# Swapping residues in a nanobody against ribosomal protein bL21

The target is large ribosomal subunit protein bL21 from Chitinophagaceae: MFAVVTIAGQQFRVAKNDELYVHRLSGNEGDKVEFSDVLMTGTDSTIAVGSTVKAVIKAEIVSHEKGDKVLIFKKKRRKGYQKLNGHRQSLTKIKILDIA

The starting nanobody, numbered sequentially along its chain, is: QVQLQESGGGLVQAGGSLRLSCAASGHTFSIKYVGWFRQAPGKEREFVGAINWERGSTSYADSVKDRFTISRDNAKNTVYLEMNNLKPEDTAVYYCAAKVRNTYIINRADAYDYWGQGTQVTVSS

Co-folded model of the target and the binder:
Amino acid sequence: MFAVVTIAGQQFRVAKNDELYVHRLSGNEGDKVEFSDVLMTGTDSTIAVGSTVKAVIKAEIVSHEKGDKVLIFKKKRRKGYQKLNGHRQSLTKIKILDIA
Amino acid sequence: QVQLQESGGGLVQAGGSLRLSCAASGHTFSIKYVGWFRQAPGKEREFVGAINWERGSTSYADSVKDRFTISRDNAKNTVYLEMNNLKPEDTAVYYCAAKVRNTYIINRADAYDYWGQGTQVTVSS
């Protein structure tokens, strides 16, 4: 069984036992979190979408981390120069415990 | 503004069963979760389980998983905690709590905004 869920403003396809990085969540390692903004669920034989979706995503916070440094390319055409900025996203690693 | 009232506590022998009720009133449309917590004398308040108000999905602490069941009466603003195979270690004051914040944490007391007064459950050996 898989689900498509919105977590901290981004959409993810998840299944039980998946580990994934999402935008930083409040809370501590080991905290139980649930996500109810579930857009669809599916199995090998069925798909549920819209208002018929009743499942929530049950997960646990594994860690809080910074992502890899991302070079943000900015070009100001009128001034004719390029600027590179380093940026690291604040991320939370979660483990999917159940979709029910 | 949500008000919660627990009922159904009492004395029960080990191995027995008990059902607690949590009646919600006021702005119940704002509830995201109802949680059950318990506090034994001299200990900190402990998470027991929670139910998603709209979806009906339930989650439980490991210590009570498979023995306790949380449900909601759709026609009433009432949540139930059915406790089976009770052990002396389950003796505590049981509280229901309502989470109205749109945050994700469900198993910490500080995530819950409104609390009932508690009901005593005593399990004798």

Every structure and binding outcome here comes from a model, and none has been measured.

1. In terms of predicted binding, Y33W with T58V is a step backward from the running best, which for now is the starting nanobody. Tyr33, in CDR1, hydrogen bonds to the target's Glu34 and rests against it, while Thr58, in CDR2, bonds to target Lys58 through its backbone. Tryptophan is bulkier than tyrosine and lacks its hydroxyl, which may matter, but the mutant has no reliable pose and neither swap can be singled out.

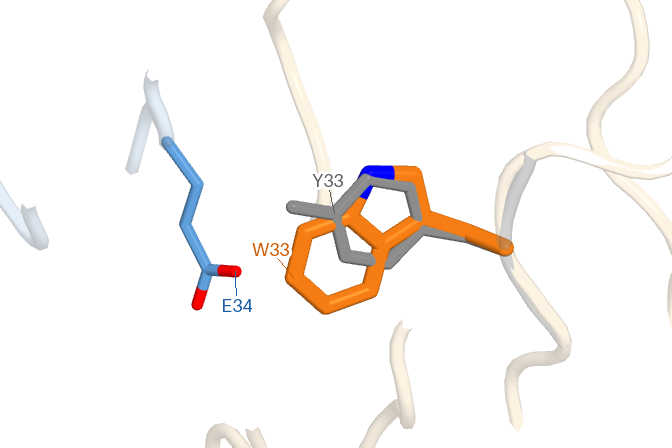
Y33W is overlaid on the earlier design's pose beside Glu34, with the old side chain in gray, the new one in orange and target residues in blue. Here and below, any dashes link polar atoms that lie close in one sampled model; the text follows the consensus of the predictions, so the two can differ.

2. Y33D, when placed in the running best, unfavorably shifts predicted binding. The model cannot place this mutant with confidence either. Aspartate has neither the ring nor the hydroxyl that Tyr33 offers the target's Glu34, and losing that combination is a plausible cause.

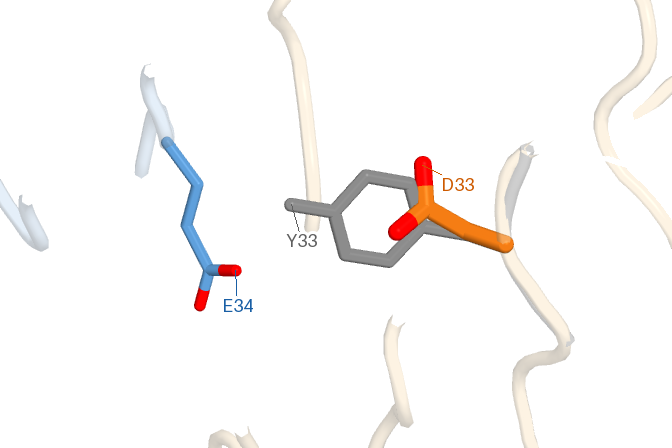
Y33D is overlaid on the earlier design's pose beside target Glu34.

3. The S57E, S59E and Y104R mutant should bind far less avidly than the running best. In CDR2, Ser57 touches the target's Val56 and Ser59 hydrogen bonds to its Glu34. In CDR3, Tyr104 lies against target Leu25, Val33 and Phe35 and pairs backbones with Glu34. No dependable pose emerges, though acids near Glu34 and a charge on that greasy patch both look like poor matches.

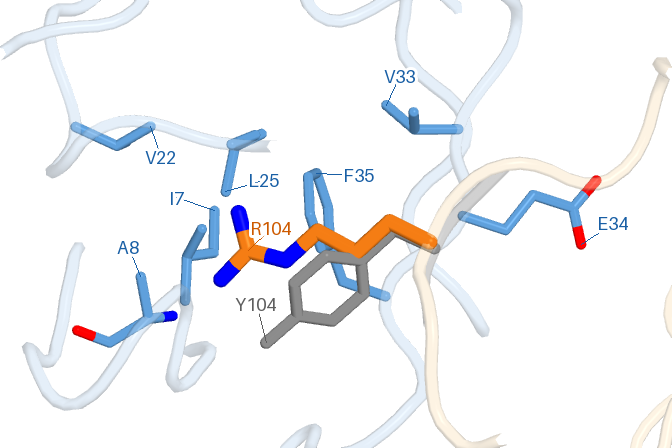
Y104R is overlaid on the earlier design's pose near target Leu25, Val33, Glu34 and Phe35.

4. Following N52W, T58S and R108K, the complex is predicted to be less stable. Asn52, in CDR2, only grazes the target's Ser36 and Val56, and Arg108, in CDR3, forms a salt bridge with its Asp31. Serine can keep Thr58's backbone bond and lysine keeps the charge, so the bulky tryptophan is the natural suspect. With the pose uncertain, that remains a guess.

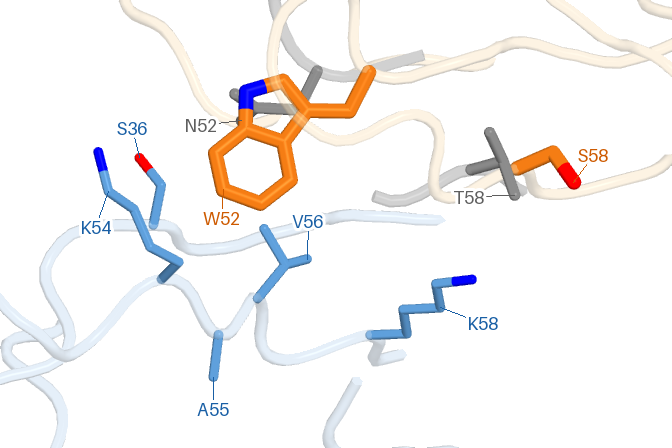
N52W and T58S are shown with target Ser36, Val56 and Lys58.

5. Computed against the running best, I106L with R108K comes out negative for binding. Ile106, in CDR3, pairs its backbone with the target's Lys32 and leans on Lys32 and Glu34. Its branching next to the backbone favors an extended strand, which leucine may support less well. There is no trustworthy pose in which to check this.

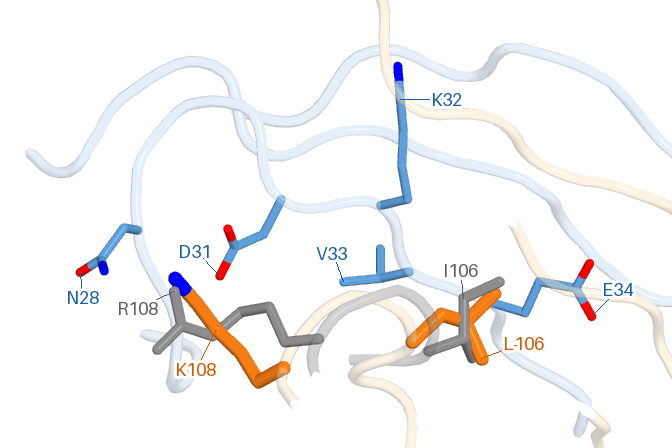
I106L and R108K are shown with target Asp31, Lys32 and Glu34.

6. In terms of predicted binding, S59N is a large improvement over the running best. Asn59 hydrogen bonds to the target's Glu34, as the serine did. Elsewhere, the binder's Ser57 gains a bond to Glu34, its Asn107 bonds to target Asp31, and its Ile105 meets target Ser26. The longer amide may reach Glu34 in a way that lets both loops settle better. This mutant becomes the running best.

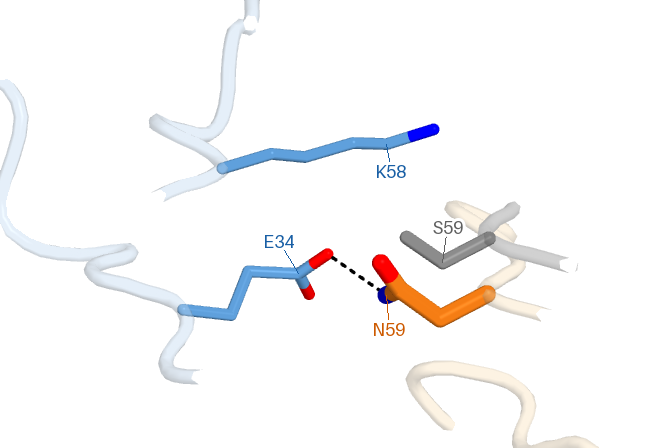
S59N is shown with target Glu34 and Lys58.

7. Y33L, N52Y and Y104A, when placed in the running best, shift predicted binding very unfavorably. The binder's Tyr33 and Asn52 both hydrogen bond to target Glu34 at this stage. Leucine cannot do that, tyrosine needs much more room than asparagine, and alanine is too small to cover the hydrophobic patch under Tyr104. Any of these could contribute, and the model finds no convincing pose.

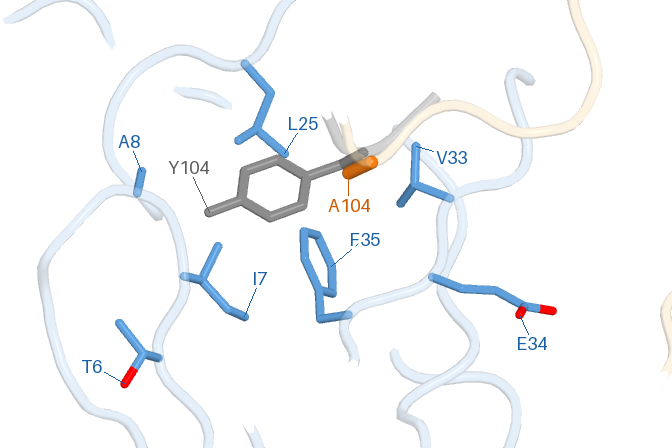
Y104A is shown with target Leu25, Val33, Glu34 and Phe35.

8. The N52K and Y104D mutant should bind far less avidly than the running best. Lysine might seem a good substitute for Asn52 beside the target's Glu34, but aspartate puts a charge where Tyr104's ring meets target Leu25, Val33 and Phe35. The pose is again unresolved. Every replacement of Tyr104 so far accompanies a large loss, which suggests the ring matters, although none is tested alone.

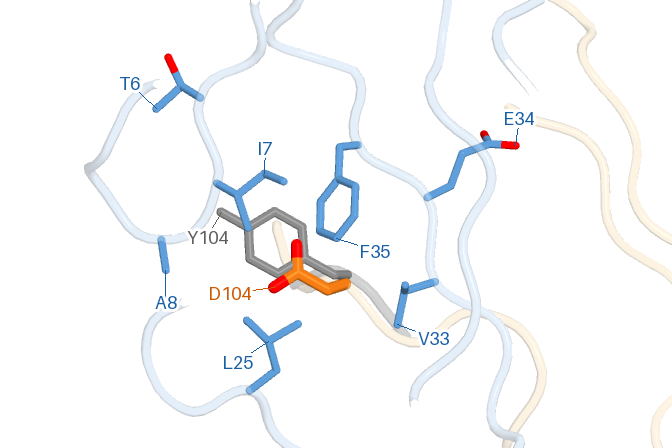
Y104D is overlaid on the earlier design's pose near target Leu25, Val33, Glu34 and Phe35.

9. Following Y33K, R55Y and I105N, the modelled complex is much less stable. Lys33 trades tyrosine's hydrogen bond for a salt bridge with the target's Glu34. Tyr55, in CDR2, still touches target Val56 but gives up arginine's bonds to the backbone of Lys54 and Ala55. Asn105 leaves target Ser26 to bond with Asp31, and the binder's Ile106 slips off Glu34. The new polar contacts apparently do not repay what is lost.

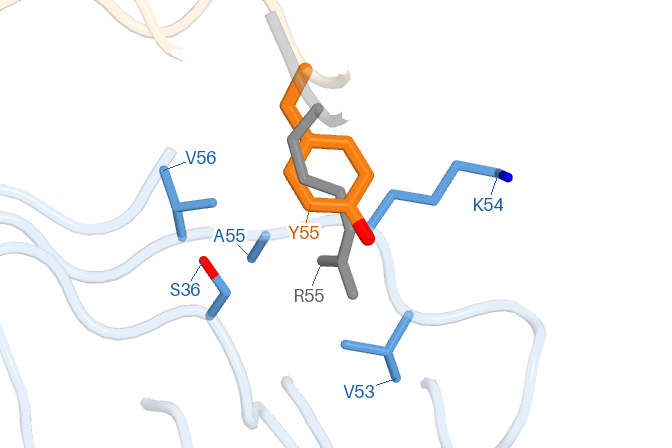
R55Y is shown with target Lys54, Ala55 and Val56.

10. Computed against the running best, I105V with N107S comes out positive for binding. The smaller Val105 sits against the target's Asp31 and Val33 instead of Ser26. Ser107 keeps the bond to the backbone of target Lys32 but loses Asp31. The binder's Asp62 gains a salt bridge to Lys32 and its Asn59 meets target Lys58, while Ile106 loses touch with Glu34. Valine may fit this strand better, though the credit cannot be divided. Both swaps are carried forward.

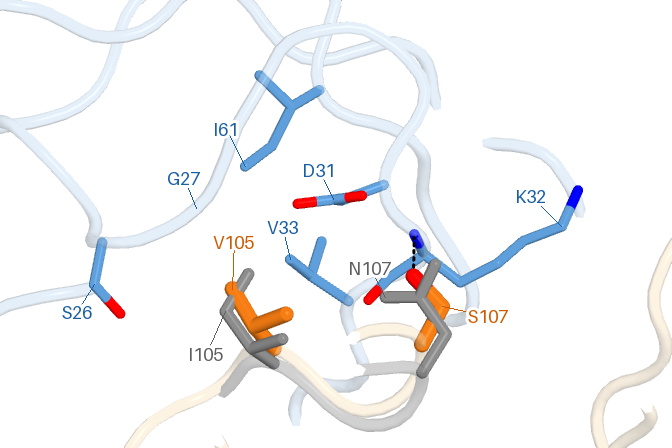
I105V and N107S are shown with target Ser26, Asp31, Lys32 and Val33.

11. In terms of predicted binding, T58G, S107N and A109P together improve on the running best. The restored Asn107 bonds to the target's Asp31 again, and Gly58 keeps the backbone bond to target Lys58. Pro109 makes no lasting contact, though it may stiffen CDR3. Framework residues Phe47 and Tyr60 now engage target Lys32, and Ile106 returns to Glu34. The binder's Asn52 and Ser57 release Glu34, and its Asn59 leaves Lys58. This mutant takes over as the running best.

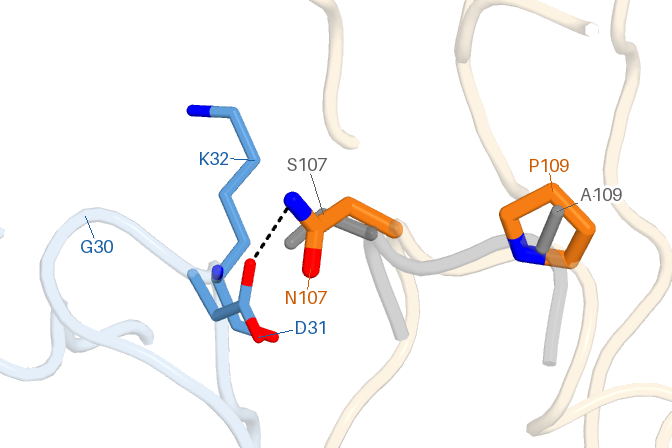
S107N and A109P are shown with target Gly30, Asp31 and Lys32.

12. R108K, when placed in the running best, leaves predicted binding about where it was. Lysine keeps the salt bridge to the target's Asp31. Around it contacts shuffle: the binder's Phe47 leaves target Lys32, Asn59 bonds to that lysine, and Asn107 loses its bond to Asp31. This hints that the other swaps cause the losses in mutants 4 and 5, though the background differs. Arg108 stays.

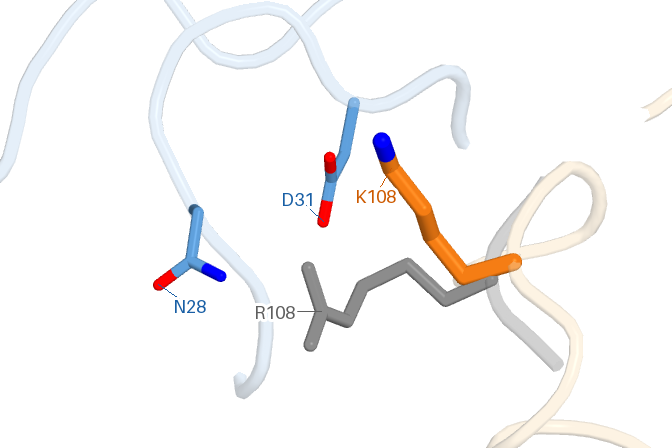
R108K is shown with target Asn28 and Asp31.

13. The Y33R, S57G and G58S mutant should bind far less avidly than the running best. Arg33 forms a salt bridge with the target's Glu34, Gly57 loses serine's faint contacts, and Ser58 keeps the backbone bond. Meanwhile the binder's Asn59 lets go of Glu34 and its Asn52 lets go of target Ser36. As in mutant 9, a positive charge at position 33 comes with a large loss, so Glu34 may prefer neutral partners, though other swaps cloud both cases.

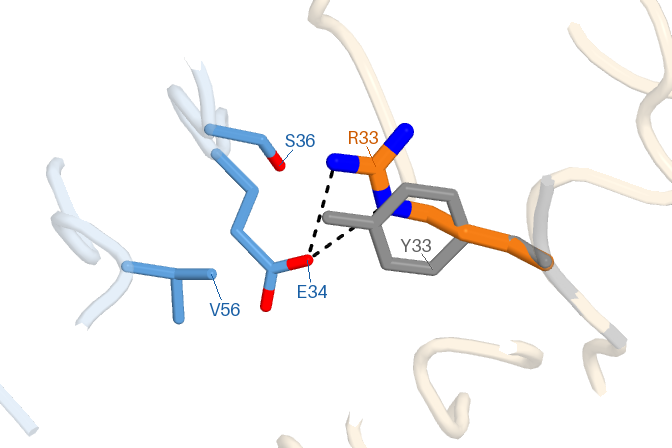
Y33R is shown with target Glu34, Ser36 and Val56.

14. Following R108D, the complex is predicted to be about equally stable. The salt bridge to the target's Asp31 gives way to a pair of neighboring negative charges, while the binder's Arg55 gains a bond to the backbone of target Ser36. That a charge reversal is tolerated suggests the bridge contributes little, perhaps because water screens it. The running best is unchanged.

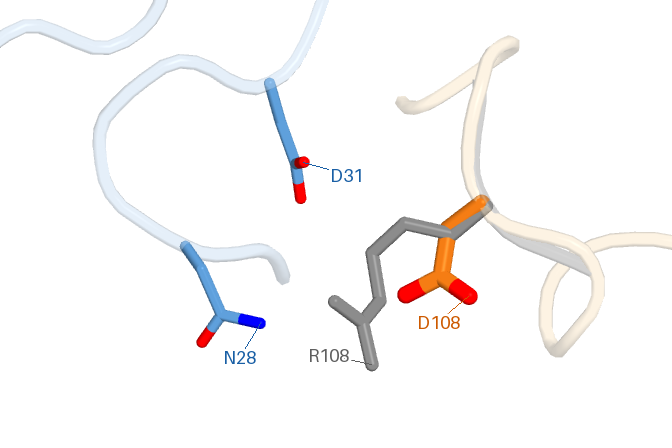
R108D is shown with target Asn28 and Asp31.

15. Computed against the running best, R55W with R108Q comes out roughly flat for binding. Trp55 still lies against the target's Lys54 and Val56, without arginine's bonds to the target backbone, and Gln108 hydrogen bonds to Asp31 in place of the salt bridge. The binder's Ser57 gains a bond to target Lys58 as its Asn52 loses Ser36. Packing may be enough at position 55, but neither swap is kept.

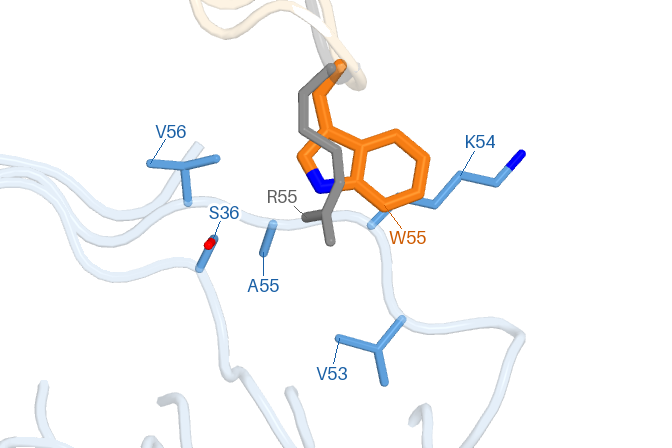
R55W is shown with target Lys54, Ala55 and Val56.

16. In terms of predicted binding, S57Y with R108D is a long step backward from the running best. Ser57 only brushes the target's Val56 and Lys58, whereas tyrosine presses against Val56 and Ala100 and bonds to the latter's backbone. Asp108 again sits near target Asp31. Since R108D alone is neutral, the tyrosine is the likely cause, although its added contacts do not explain the loss.

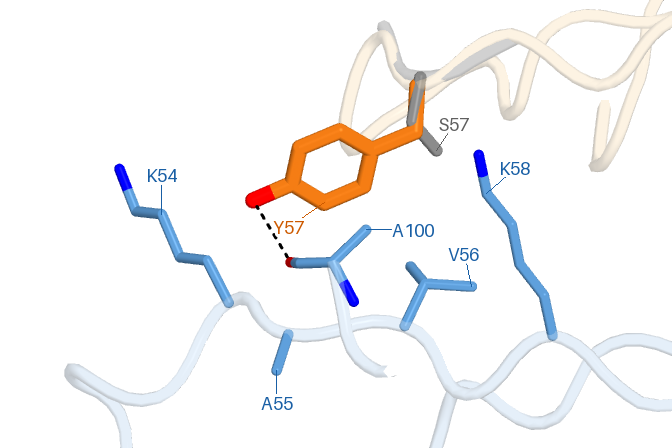
S57Y is shown with target Val56, Lys58 and Ala100.

17. N107H, when placed in the running best, shifts predicted binding very unfavorably. Asn107 hydrogen bonds to the target's Asp31 and to the backbone of Lys32, while histidine merely touches Asp31. The binder's Phe47 also loses Lys32, its Asn52 loses Ser36, and its Arg55 changes backbone partners. Both asparagine and serine keep the Lys32 bond, so the site probably needs a compact polar side chain.

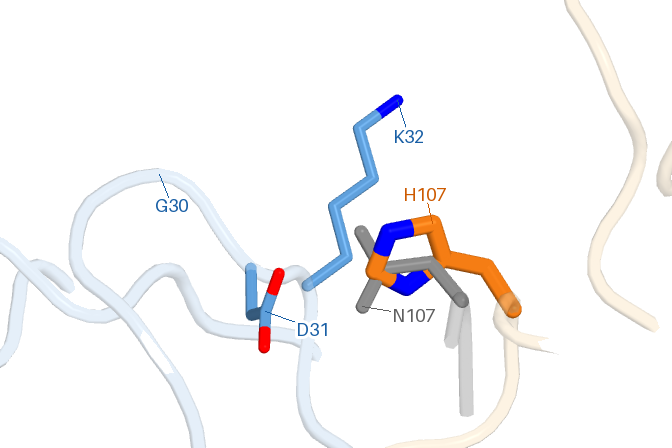
N107H is shown with target Gly30, Asp31 and Lys32.

18. The R108P mutant should bind about as well as the running best. Proline gives up the salt bridge and hardly reaches the target's Asp31. The binder's Val105 shifts from Asp31 to target Val33, and its Arg55 bonds to the backbone of Ser36. Position 108 again looks permissive, and the swap is not kept.

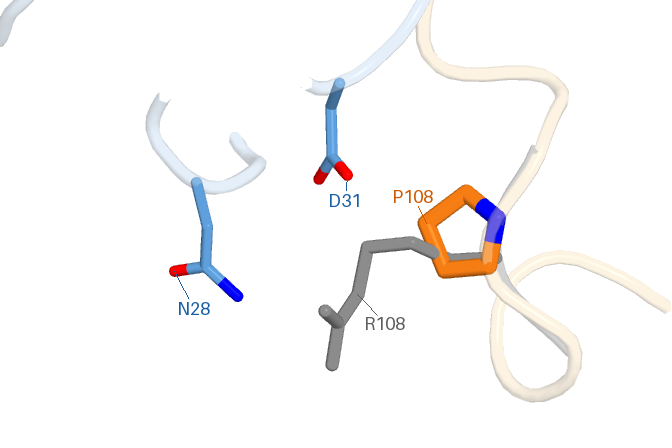
R108P is shown with target Asn28 and Asp31.

The best design overall is mutant 11, which differs from the start by T58G, S59N, I105V and A109P. It has a confidently modelled interface and is predicted to bind far better than the starting nanobody.

Its sequence is: QVQLQESGGGLVQAGGSLRLSCAASGHTFSIKYVGWFRQAPGKEREFVGAINWERGSGNYADSVKDRFTISRDNAKNTVYLEMNNLKPEDTAVYYCAAKVRNTYVINRPDAYDYWGQGTQVTVSS

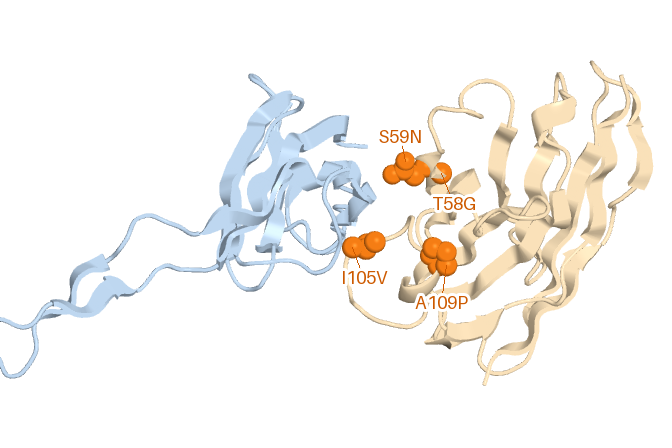
The whole final complex is shown with the target in pale blue, the binder in pale orange and the side chains that differ from the start as orange spheres.

So what does this target want? The predictions favor a binder that grips the strand from Asp31 to Phe35. CDR3 pairs with its backbone through Tyr104 and Ile106, and Tyr104's ring covers the target's Leu25, Val33 and Phe35. Small, branched hydrophobic residues appear to suit binder positions 105 and 106, and position 107 favors a compact polar residue that can bond to the backbone of target Lys32. The target's Glu34 is best served by neutral hydrogen bond donors, Tyr33 and Asn59, with S59N the clearest single gain.

Binder position 58 works through its backbone and can be glycine, and proline is at home at 109. Position 55 can apparently be arginine or tryptophan lying against target Lys54 and Val56, while 108 accepts either charge or none. The predictions argue against histidine at 107, a bulky ring at 57 and replacing Tyr33. They also discourage changing Tyr104 or enlarging Asn52, though that evidence comes only from combined swaps.